A minibinder against a Pseudonocardia HAMP domain-containing protein

The target was a HAMP domain-containing protein from Pseudonocardia.

Target sequence: MVDVHLDPERLRGHARRVETLADGLARGRRDVDRARPGDRAELDRITGDVGRVADRLTVLAAELRAAARAAEEADRAQREVVVRLAGDSPIVDALAGRVT

Starting binder sequence: MKKEEELLKKALKENKSIAKELKEIKEELKELFTGSFSSMKGKPPPKKGVDKKAKKIAKEFKKITFDLDEILNAIKKAIKILIIIIKELEKKKK

Predicted structure:
């Protein structure tokens, strides 16, 4: 039986993946900066665009962590409701992240 | 000039890899969230406290999806520009 539910640890796992991507992008940006071939405005533009993407990836990681916290709070509240509803709906159990 | 081209090709490969990984993360998040909201038969939603928090989680997921799409579009633009610059550098070598 495969449980499909909102797991805060899976959301935090994705946040870590996004942070790793942001770090990789920042390192790549440094490589382009070191390669500066004089007066190339296109490379300055790309370096700026890559920097903005890296910043947005950091924001995305924070959003994933916020969603993980929301899932934890919903799981606690759902547990209380599921106990009172006692086996009425497998879909409700899956949403709560628990199967009893 | 050789080192410039090499570094730009490395950056292109890295941006493509990042775009692929983000697309995979997007699909995994969609599966995770939509699997929790399959159709419900016959019953109204449960209590308002639970329903309100489930709606908040859905709102957070929509925000994450929107920002992910915007980031993917930005990386796609960067990839297009890198391809153009690398192609022009190769043309100058000839």
């Amino acid at each position: 039986m495969v449980d499909v539910h909102l797991d805060p640890e899976r959301l935090r796992g994705h946040a870590r993946r996004v942070e790793t991507l942001a770090d990789g992008l920042a390192r790549g940006r440094r490589d382009v900066d070191r390669a500066r071939p004089g007066d190339r405005a296109e490379l300055d533009r790309i370096t700026g665009d890559v920097g903005r993407v890296a910043d947005r990836l950091t924001v995305l990681a924070a959003e994933l962590r916020a969603a993980a916290r929301a899932a934890e709070e919903a799981d606690r509240a759902q547990r209380e409701v599921v106990v009172r509803l006692a086996g009425d709906s497998p879909i409700v159990d899956a949403l709560a992240g628990r199967v009893t | 000039m050789k080192k410039e081209e090499e570094l730009l090709k490395k950056a292109l490969k890295e941006n493509k890899s990042i775009a692929k990984e983000l697309k995979e993360i997007k699909e995994e998040l969609k599966e995770l969230f939509t699997g929790s909201f399959s159709s419900m038969k016959g019953k109204p939603p449960p209590k308002k406290g639970v329903d309100k928090k489930a709606k908040k989680i859905a709102k957070e997921f929509k925000k994450i999806t929107f920002d992910l799409d915007e980031i993917l579009n930005a990386i796609k633009k960067a990839i297009k520009i890198l391809i153009i610059i690398i192609k022009e550098l190769e043309k100058k070598k000839k």

All structures and binding outcomes here were predicted by a computer model, not measured.

The first mutant combined p.Ile25Arg and p.Val50Tyr. Binder Ile25 had rested against target His14 and Arg17, while Val50 grazed target Ala77, Gln78 and Val81. The mutant ranked far worse than the starting design, which remained the baseline. No reliable complex emerged, perhaps because the new arginine repelled target Arg17.

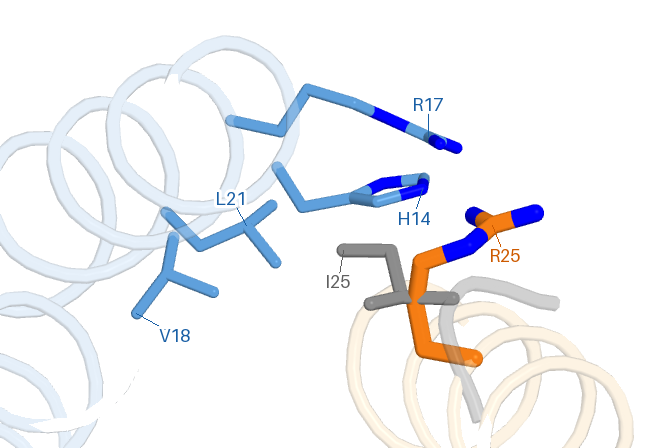
The p.Ile25Arg edit overlaid on the baseline pose, with the old side chain gray, the new one orange, and target His14, Arg17, Val18 and Leu21 blue. Only one of the repeated predictions is pictured each time, with dashes for its possible hydrogen bonds; the description keeps to bonds found in a majority of the models.

In mutant 2, p.Leu29Phe enlarged a side chain touching target His14 and Leu64, and p.Glu70Lys replaced a salt-bridge partner of target Arg56. The pair was predicted to impair binding severely. Its placement was uncertain, but ring crowding or repulsion from Arg56 could have been responsible.

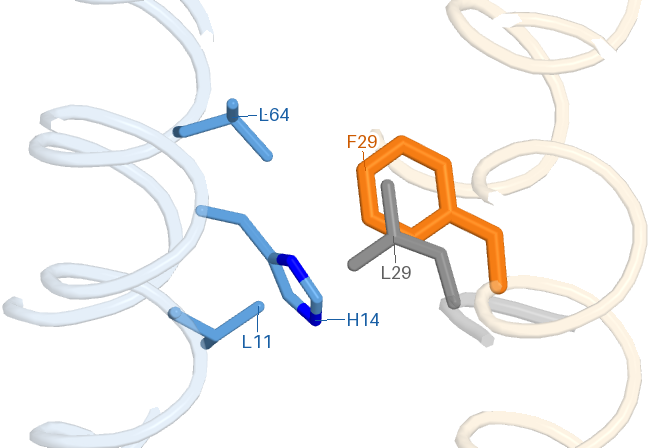
The p.Leu29Phe edit overlaid on the baseline pose, near target Leu11, His14 and Leu64.

Mutant 3 carried p.Glu4Leu, where the glutamate had met target Pro37, and p.Val50Ala, at the lightly engaged valine. It was far inferior by the score and had no dependable pose. The small original contacts did not explain so large a loss.

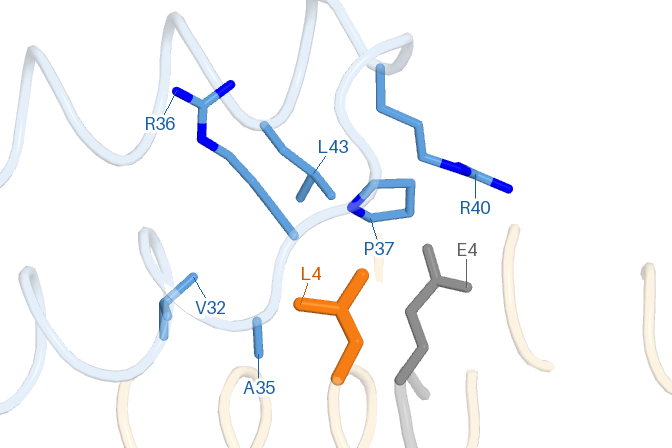
The p.Glu4Leu edit near target Ala35, Arg36 and Pro37.

Mutant 4 joined p.Glu21Trp to p.Ala54Gly. Binder Glu21 had paired with target Arg17 and touched target Leu21; Ala54 had no steady partner. Predicted binding was much worse, and the model could not settle on a complex. The indole may have fitted poorly, or glycine may have loosened the second helix.

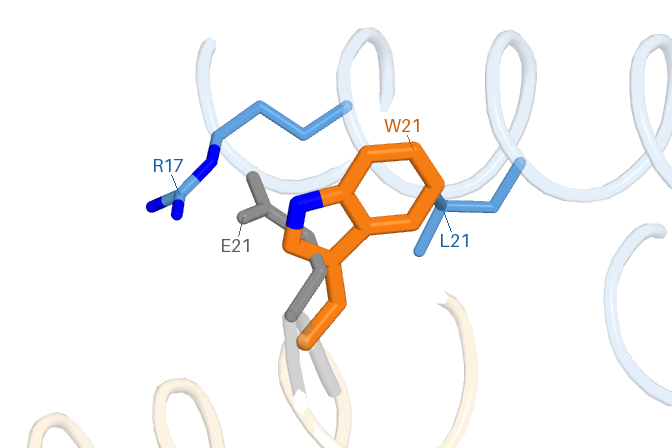
The p.Glu21Trp edit overlaid on the baseline pose, beside target Arg17 and Leu21.

Mutant 5 had p.Leu8Val and p.Asn15Leu. Binder Leu8 had brushed target Leu43, and Asn15 had brushed target Leu25 and Val50. The combination was predicted to be very harmful. No trustworthy pose showed why, although valine is shorter than leucine and less suited to a helix.

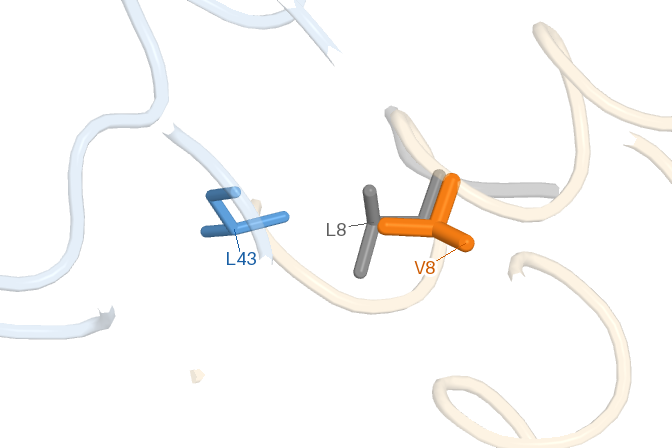
The p.Leu8Val edit overlaid on the baseline pose, near target Leu43.

Mutant 6 introduced p.Met40Phe and p.Lys53Tyr. Binder Met40 had no regular contact, whereas Lys53 lay against target Glu73 and Ala74 and formed a salt bridge with the former. It ranked far worse, without a credible docking. Either ring might have been hard to accommodate.

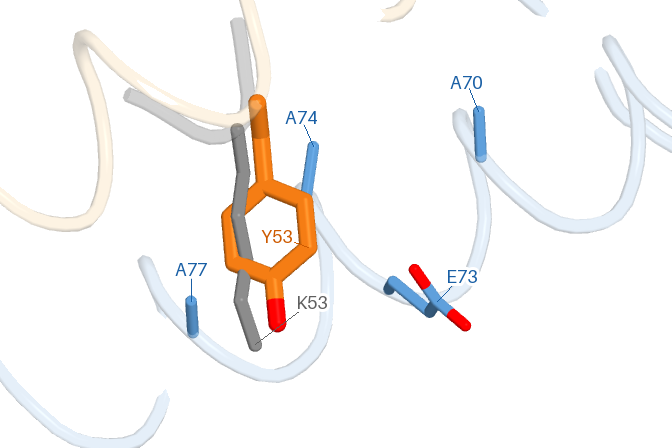
The p.Lys53Tyr edit near target Ala70, Glu73, Ala74 and Ala77.

In mutant 7, p.Glu14His altered a residue skimming target Gly24, Leu25 and Gly28, and p.Ile57Gly removed a side chain touching target Leu6, Ala70 and Ala71. Binding was predicted to be greatly impaired. The complex was unresolved, but glycine plausibly cost both nonpolar contact and helix stability.

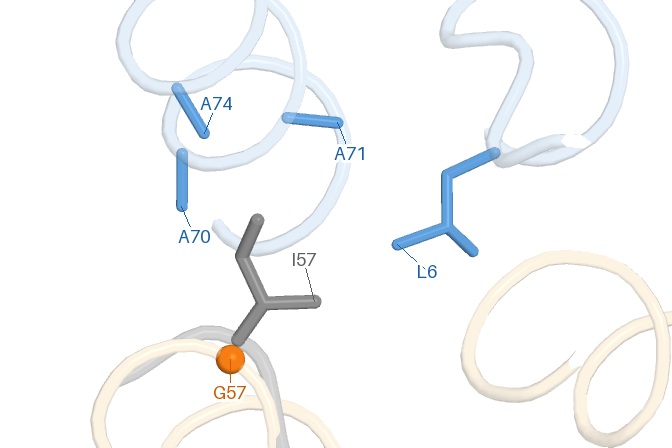
The p.Ile57Gly edit overlaid on the baseline pose, near target Leu6, Ala70, Ala71 and Ala74.

Mutant 8 paired p.Leu29Ala, at the leucine meeting target His14 and Leu64, with p.Lys63Ala, at a lysine just reaching target Glu63. By the score it was far inferior. No firm pose was found; alanine at 29 may have left a gap, and an attraction to Glu63 may have been lost.

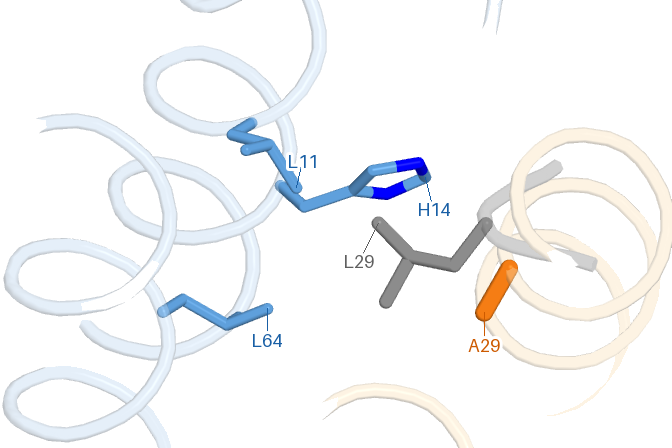
The p.Leu29Ala edit near target Leu11, His14 and Leu64.

Mutant 9 combined p.Lys53Gly and p.Ile57Tyr, replacing the partner of target Glu73 and the isoleucine against target Leu6, Ala70 and Ala71. The edits were predicted to be harmless but no better, so the baseline stayed. Binder Gly53 only grazed target Ala74, while Tyr57 still reached Leu6 and Ala71, suggesting that a ring could supply the contact there.

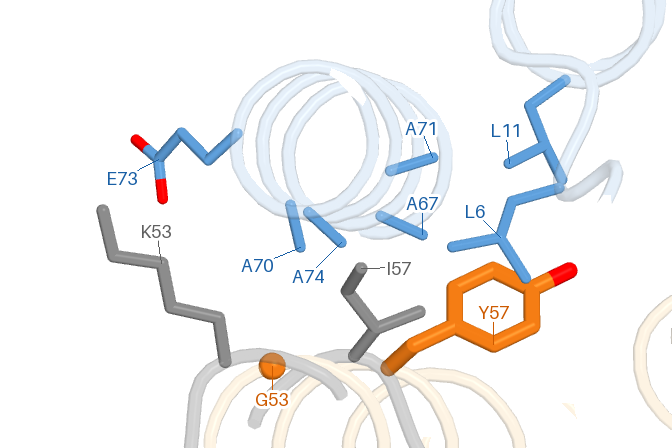
The p.Ile57Tyr and p.Lys53Gly edits near target Leu6, Ala71, Glu73 and Ala74.

Mutant 10 repeated p.Lys53Gly with p.Glu24Ala, at a glutamate marginally touching target Arg17. It ranked about level and was not kept. Binder Ala24 had no steady contact, and the bridge to target Glu73 was again absent, so that ion pair appeared dispensable.

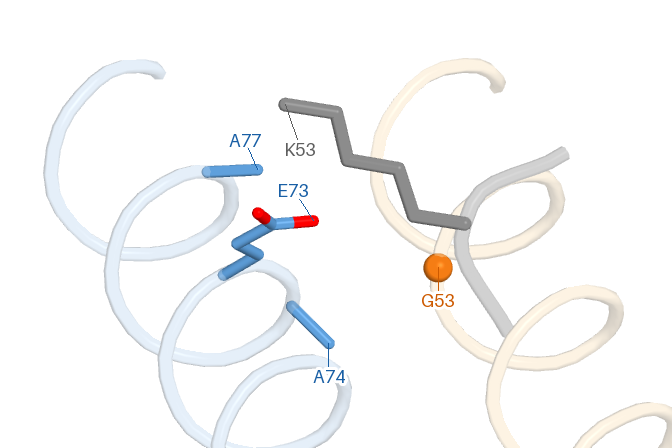
The p.Lys53Gly edit near target Glu73, Ala74 and Ala77.

Mutant 11 carried p.Glu4Asp and p.Lys53Glu, at the residues touching target Pro37 and target Glu73 and Ala74, respectively. It was predicted to bind better and became the baseline. Binder Asp4 now met target Ala35, Glu53 kept both neighbours without the salt bridge, and binder Lys92 no longer lay close to target Arg40. The shorter acid may have suited this arginine-bearing loop, but neither edit was tested alone.

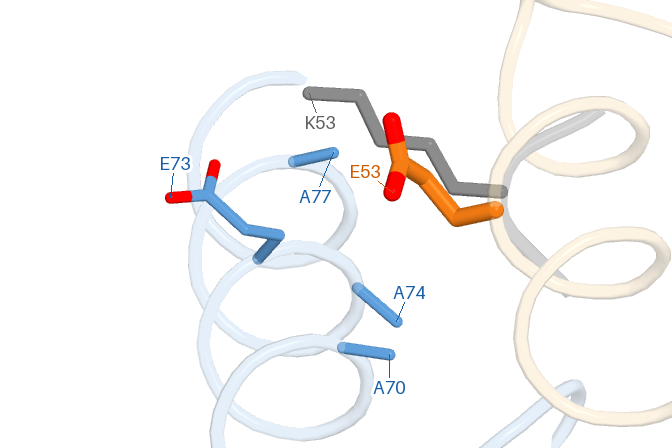
The p.Lys53Glu edit near target Ala70, Glu73, Ala74 and Ala77.

Mutant 12 added p.Leu8Phe and p.Asp67Tyr. In the new baseline, binder Leu8 nestled against target Val32 and Ala35, and Asp67 sat near the like-charged target Glu63. These edits were predicted to be strongly harmful, and no convincing complex formed. Aromatic bulk may have outweighed any relief of repulsion.

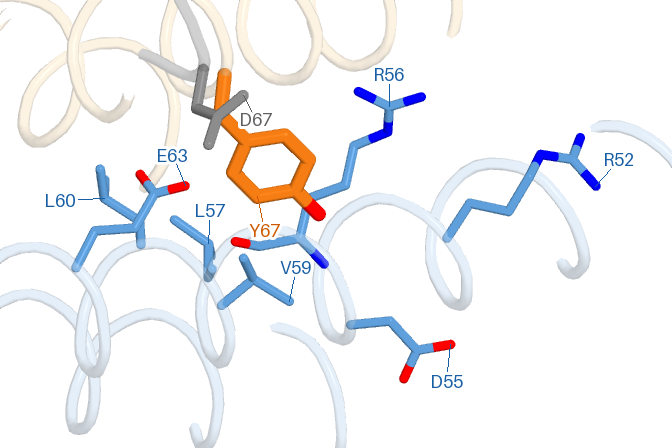
The p.Asp67Tyr edit overlaid on the baseline pose, near target Arg56, Val59, Leu60 and Glu63.

Mutant 13 brought p.Glu60Asn and p.Ile81Lys, whose original residues touched target Ala67 and Ile46, respectively. The pair was predicted to improve binding and was carried forward. Binder Lys81 retained Ile46 and gained a salt bridge to target Asp49, Asn60 made only light contact, and Lys63 paired with target Glu63. Lysine probably suited position 81 because its methylenes could cover a nonpolar residue while its amine reached an acid, though the edits shared the credit.

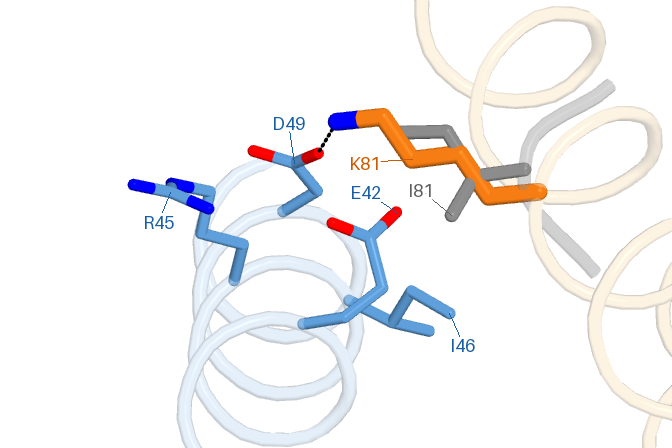
The p.Ile81Lys edit near target Glu42, Arg45, Ile46 and Asp49.

In mutant 14, p.Leu29Ile changed the neighbour of target His14 and Leu64, and p.Ile71Ala trimmed a residue lying against target Arg56, Leu57 and Leu60. Predicted binding was essentially unchanged, and the baseline stood. Binder Ile29 kept both partners, but Ala71 scarcely reached the target. New contacts from binder Ile25 to target Val18 and from Ile75 to target Val53 may have compensated.

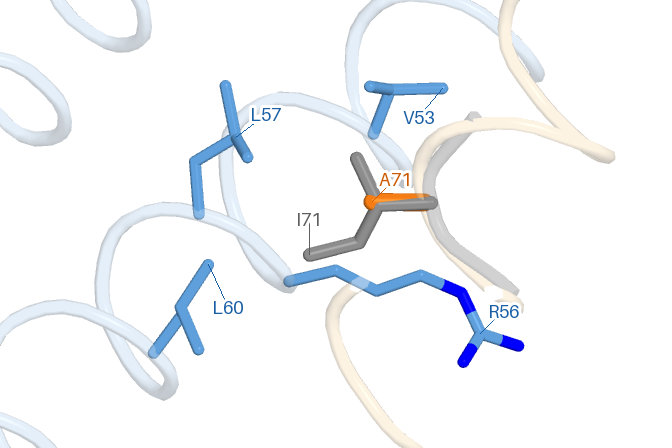
The p.Ile71Ala edit near target Val53, Arg56, Leu57 and Leu60.

Mutant 15 revisited p.Asn15Leu, at the asparagine brushing target Leu25 and Val50, alongside p.Asn73Ala, at a residue without steady contact. It was superior by the score and became the baseline. Binder Leu15 settled against target Leu25, and Leu8 engaged target Leu43; Ala73 stayed out of contact. Leucine likely matched this nonpolar patch, while alanine may have steadied its helix. The result also cast suspicion on p.Leu8Val in mutant 5, although the backgrounds differed.

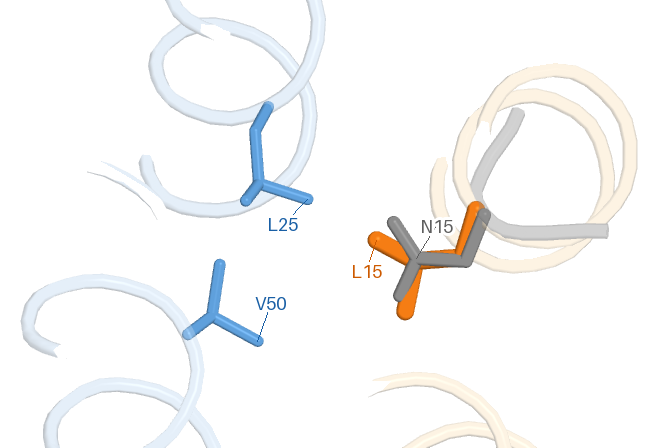
The p.Asn15Leu edit near target Leu25 and Val50.

Mutant 16 combined p.Lys10Pro and p.Ile18Met. Binder Lys10 had formed a salt bridge with target Asp31, and Ile18 had covered target Leu21, Gly24 and Leu25. It was predicted to bind worse and was dropped. Pro10 had no stable partner, Met18 kept only the leucines, and binder Asp4 lost target Ala35 and Arg36, including a hydrogen bond to the latter's backbone. Proline may have distorted the start of the helix besides removing the ion pair.

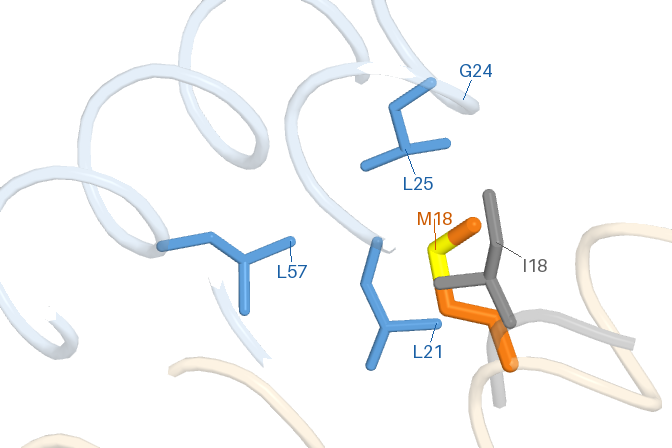
The p.Ile18Met edit near target Leu21, Gly24, Leu25 and Leu57.

Mutant 17 had p.Glu21Tyr, at the partner of target Arg17 and Leu21, and p.Ile85Trp, at a residue against target Glu42 and Leu43. It ranked far worse. Yet binder Tyr21 hydrogen-bonded to target His14, and Trp85 additionally reached target Arg36 and Ile46. The bridge from position 21 disappeared, as did Asp4's hydrogen bond and binder Leu7's contacts with target Arg34 and Ala35, suggesting that the rings displaced existing interactions.

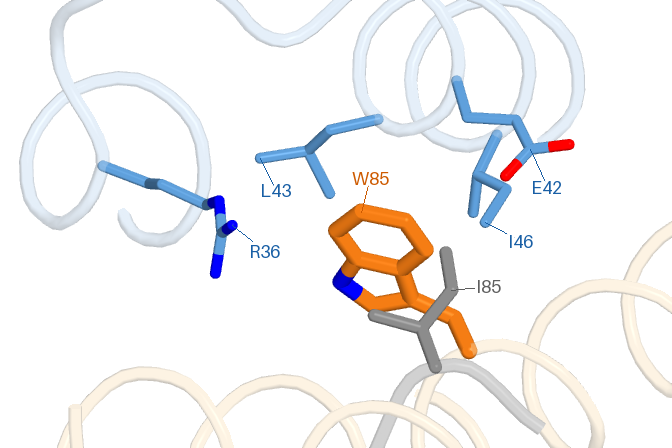
The p.Ile85Trp edit near target Arg36, Glu42, Leu43 and Ile46.

Mutant 18 joined p.Glu14Asn to p.Leu29Glu. Binder Glu14 had hydrogen-bonded to the backbone of target Gly28, close to the like-charged Asp31, and Leu29 had touched target His14 and Leu64. The edits were predicted to be neutral and were not retained. Asn14 bonded instead to the target Gly24 backbone, while Glu29 lost Leu64 but hydrogen-bonded to His14. Polar contacts apparently offset the lost packing.

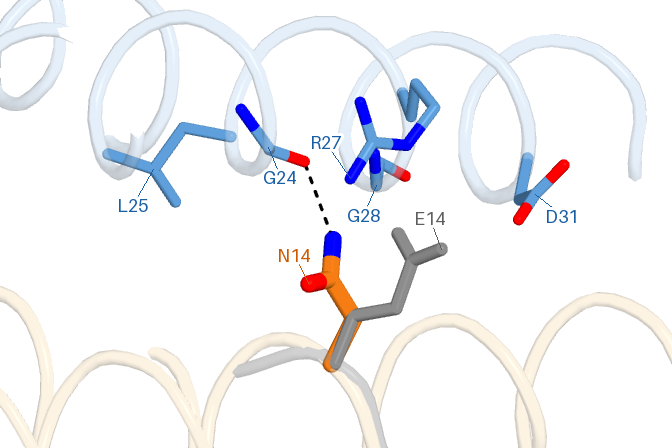
The p.Glu14Asn edit near target Gly24, Leu25, Gly28 and Asp31.

Mutant 19 carried p.Ile18Thr, at the residue covering target Leu21, Gly24 and Leu25, and p.Glu21Lys, at the partner of target Arg17. It ranked about the same, leaving the baseline in place. Binder Thr18 kept both leucines, and Lys21 kept Leu21 without the salt bridge. Bulk therefore seemed a likelier problem than lost charge for the earlier rings at 21.

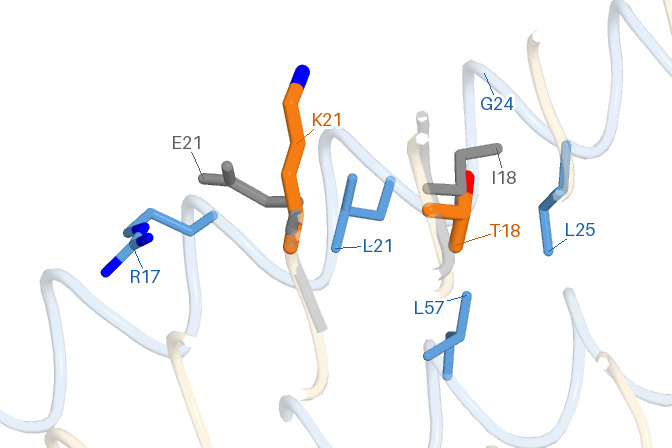
The p.Ile18Thr and p.Glu21Lys edits near target Arg17, Leu21, Gly24 and Leu25.

The best design was mutant 15, carrying p.Glu4Asp, p.Asn15Leu, p.Lys53Glu, p.Glu60Asn, p.Asn73Ala and p.Ile81Lys. It ranked far better than the start, with a confidently predicted interface.

Final binder sequence: MKKDEELLKKALKELKSIAKELKEIKEELKELFTGSFSSMKGKPPPKKGVDKEAKKIAKNFKKITFDLDEILAAIKKAIKKLIIIIKELEKKKK

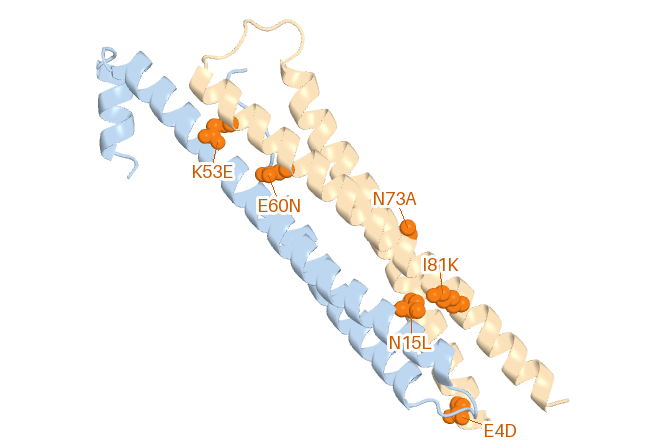
The final complex, with the target pale blue, the binder pale orange and the changed side chains as orange spheres.

The predictions favored two helices laying mostly aliphatic side chains along the target's nonpolar surface. On the first, binder Leu7 and Leu8 covered the region around target Val32 and Ala35; Leu15, Ile18 and Leu22 covered target Leu21, Leu25 and Leu57; and Ile25, Leu29, Leu32 and Phe33 spanned target Leu6 to Arg17. On the second, binder Ile64, Leu68, Ile71, Ile75 and Ile85 met target Leu64, Leu60, Val53 and Leu43.

Around this core, the favored design placed binder Asp4 at the target Arg36 backbone, Lys10 by target Asp31, Lys63 by target Glu63, and Lys81 across target Ile46 toward Glu42 and Asp49. The salt bridges from binder positions 21 and 53 appeared optional. Position 29 accepted medium-sized residues, even glutamate, position 18 accepted threonine, and position 57 accepted tyrosine.

The predictions disfavored mutants with new rings at binder positions 8, 21, 29, 53, 67 or 85, arginine at 25, proline at 10, or deep truncation at 29 or 57. Since every edit came with a partner, each of these warnings remained an inference.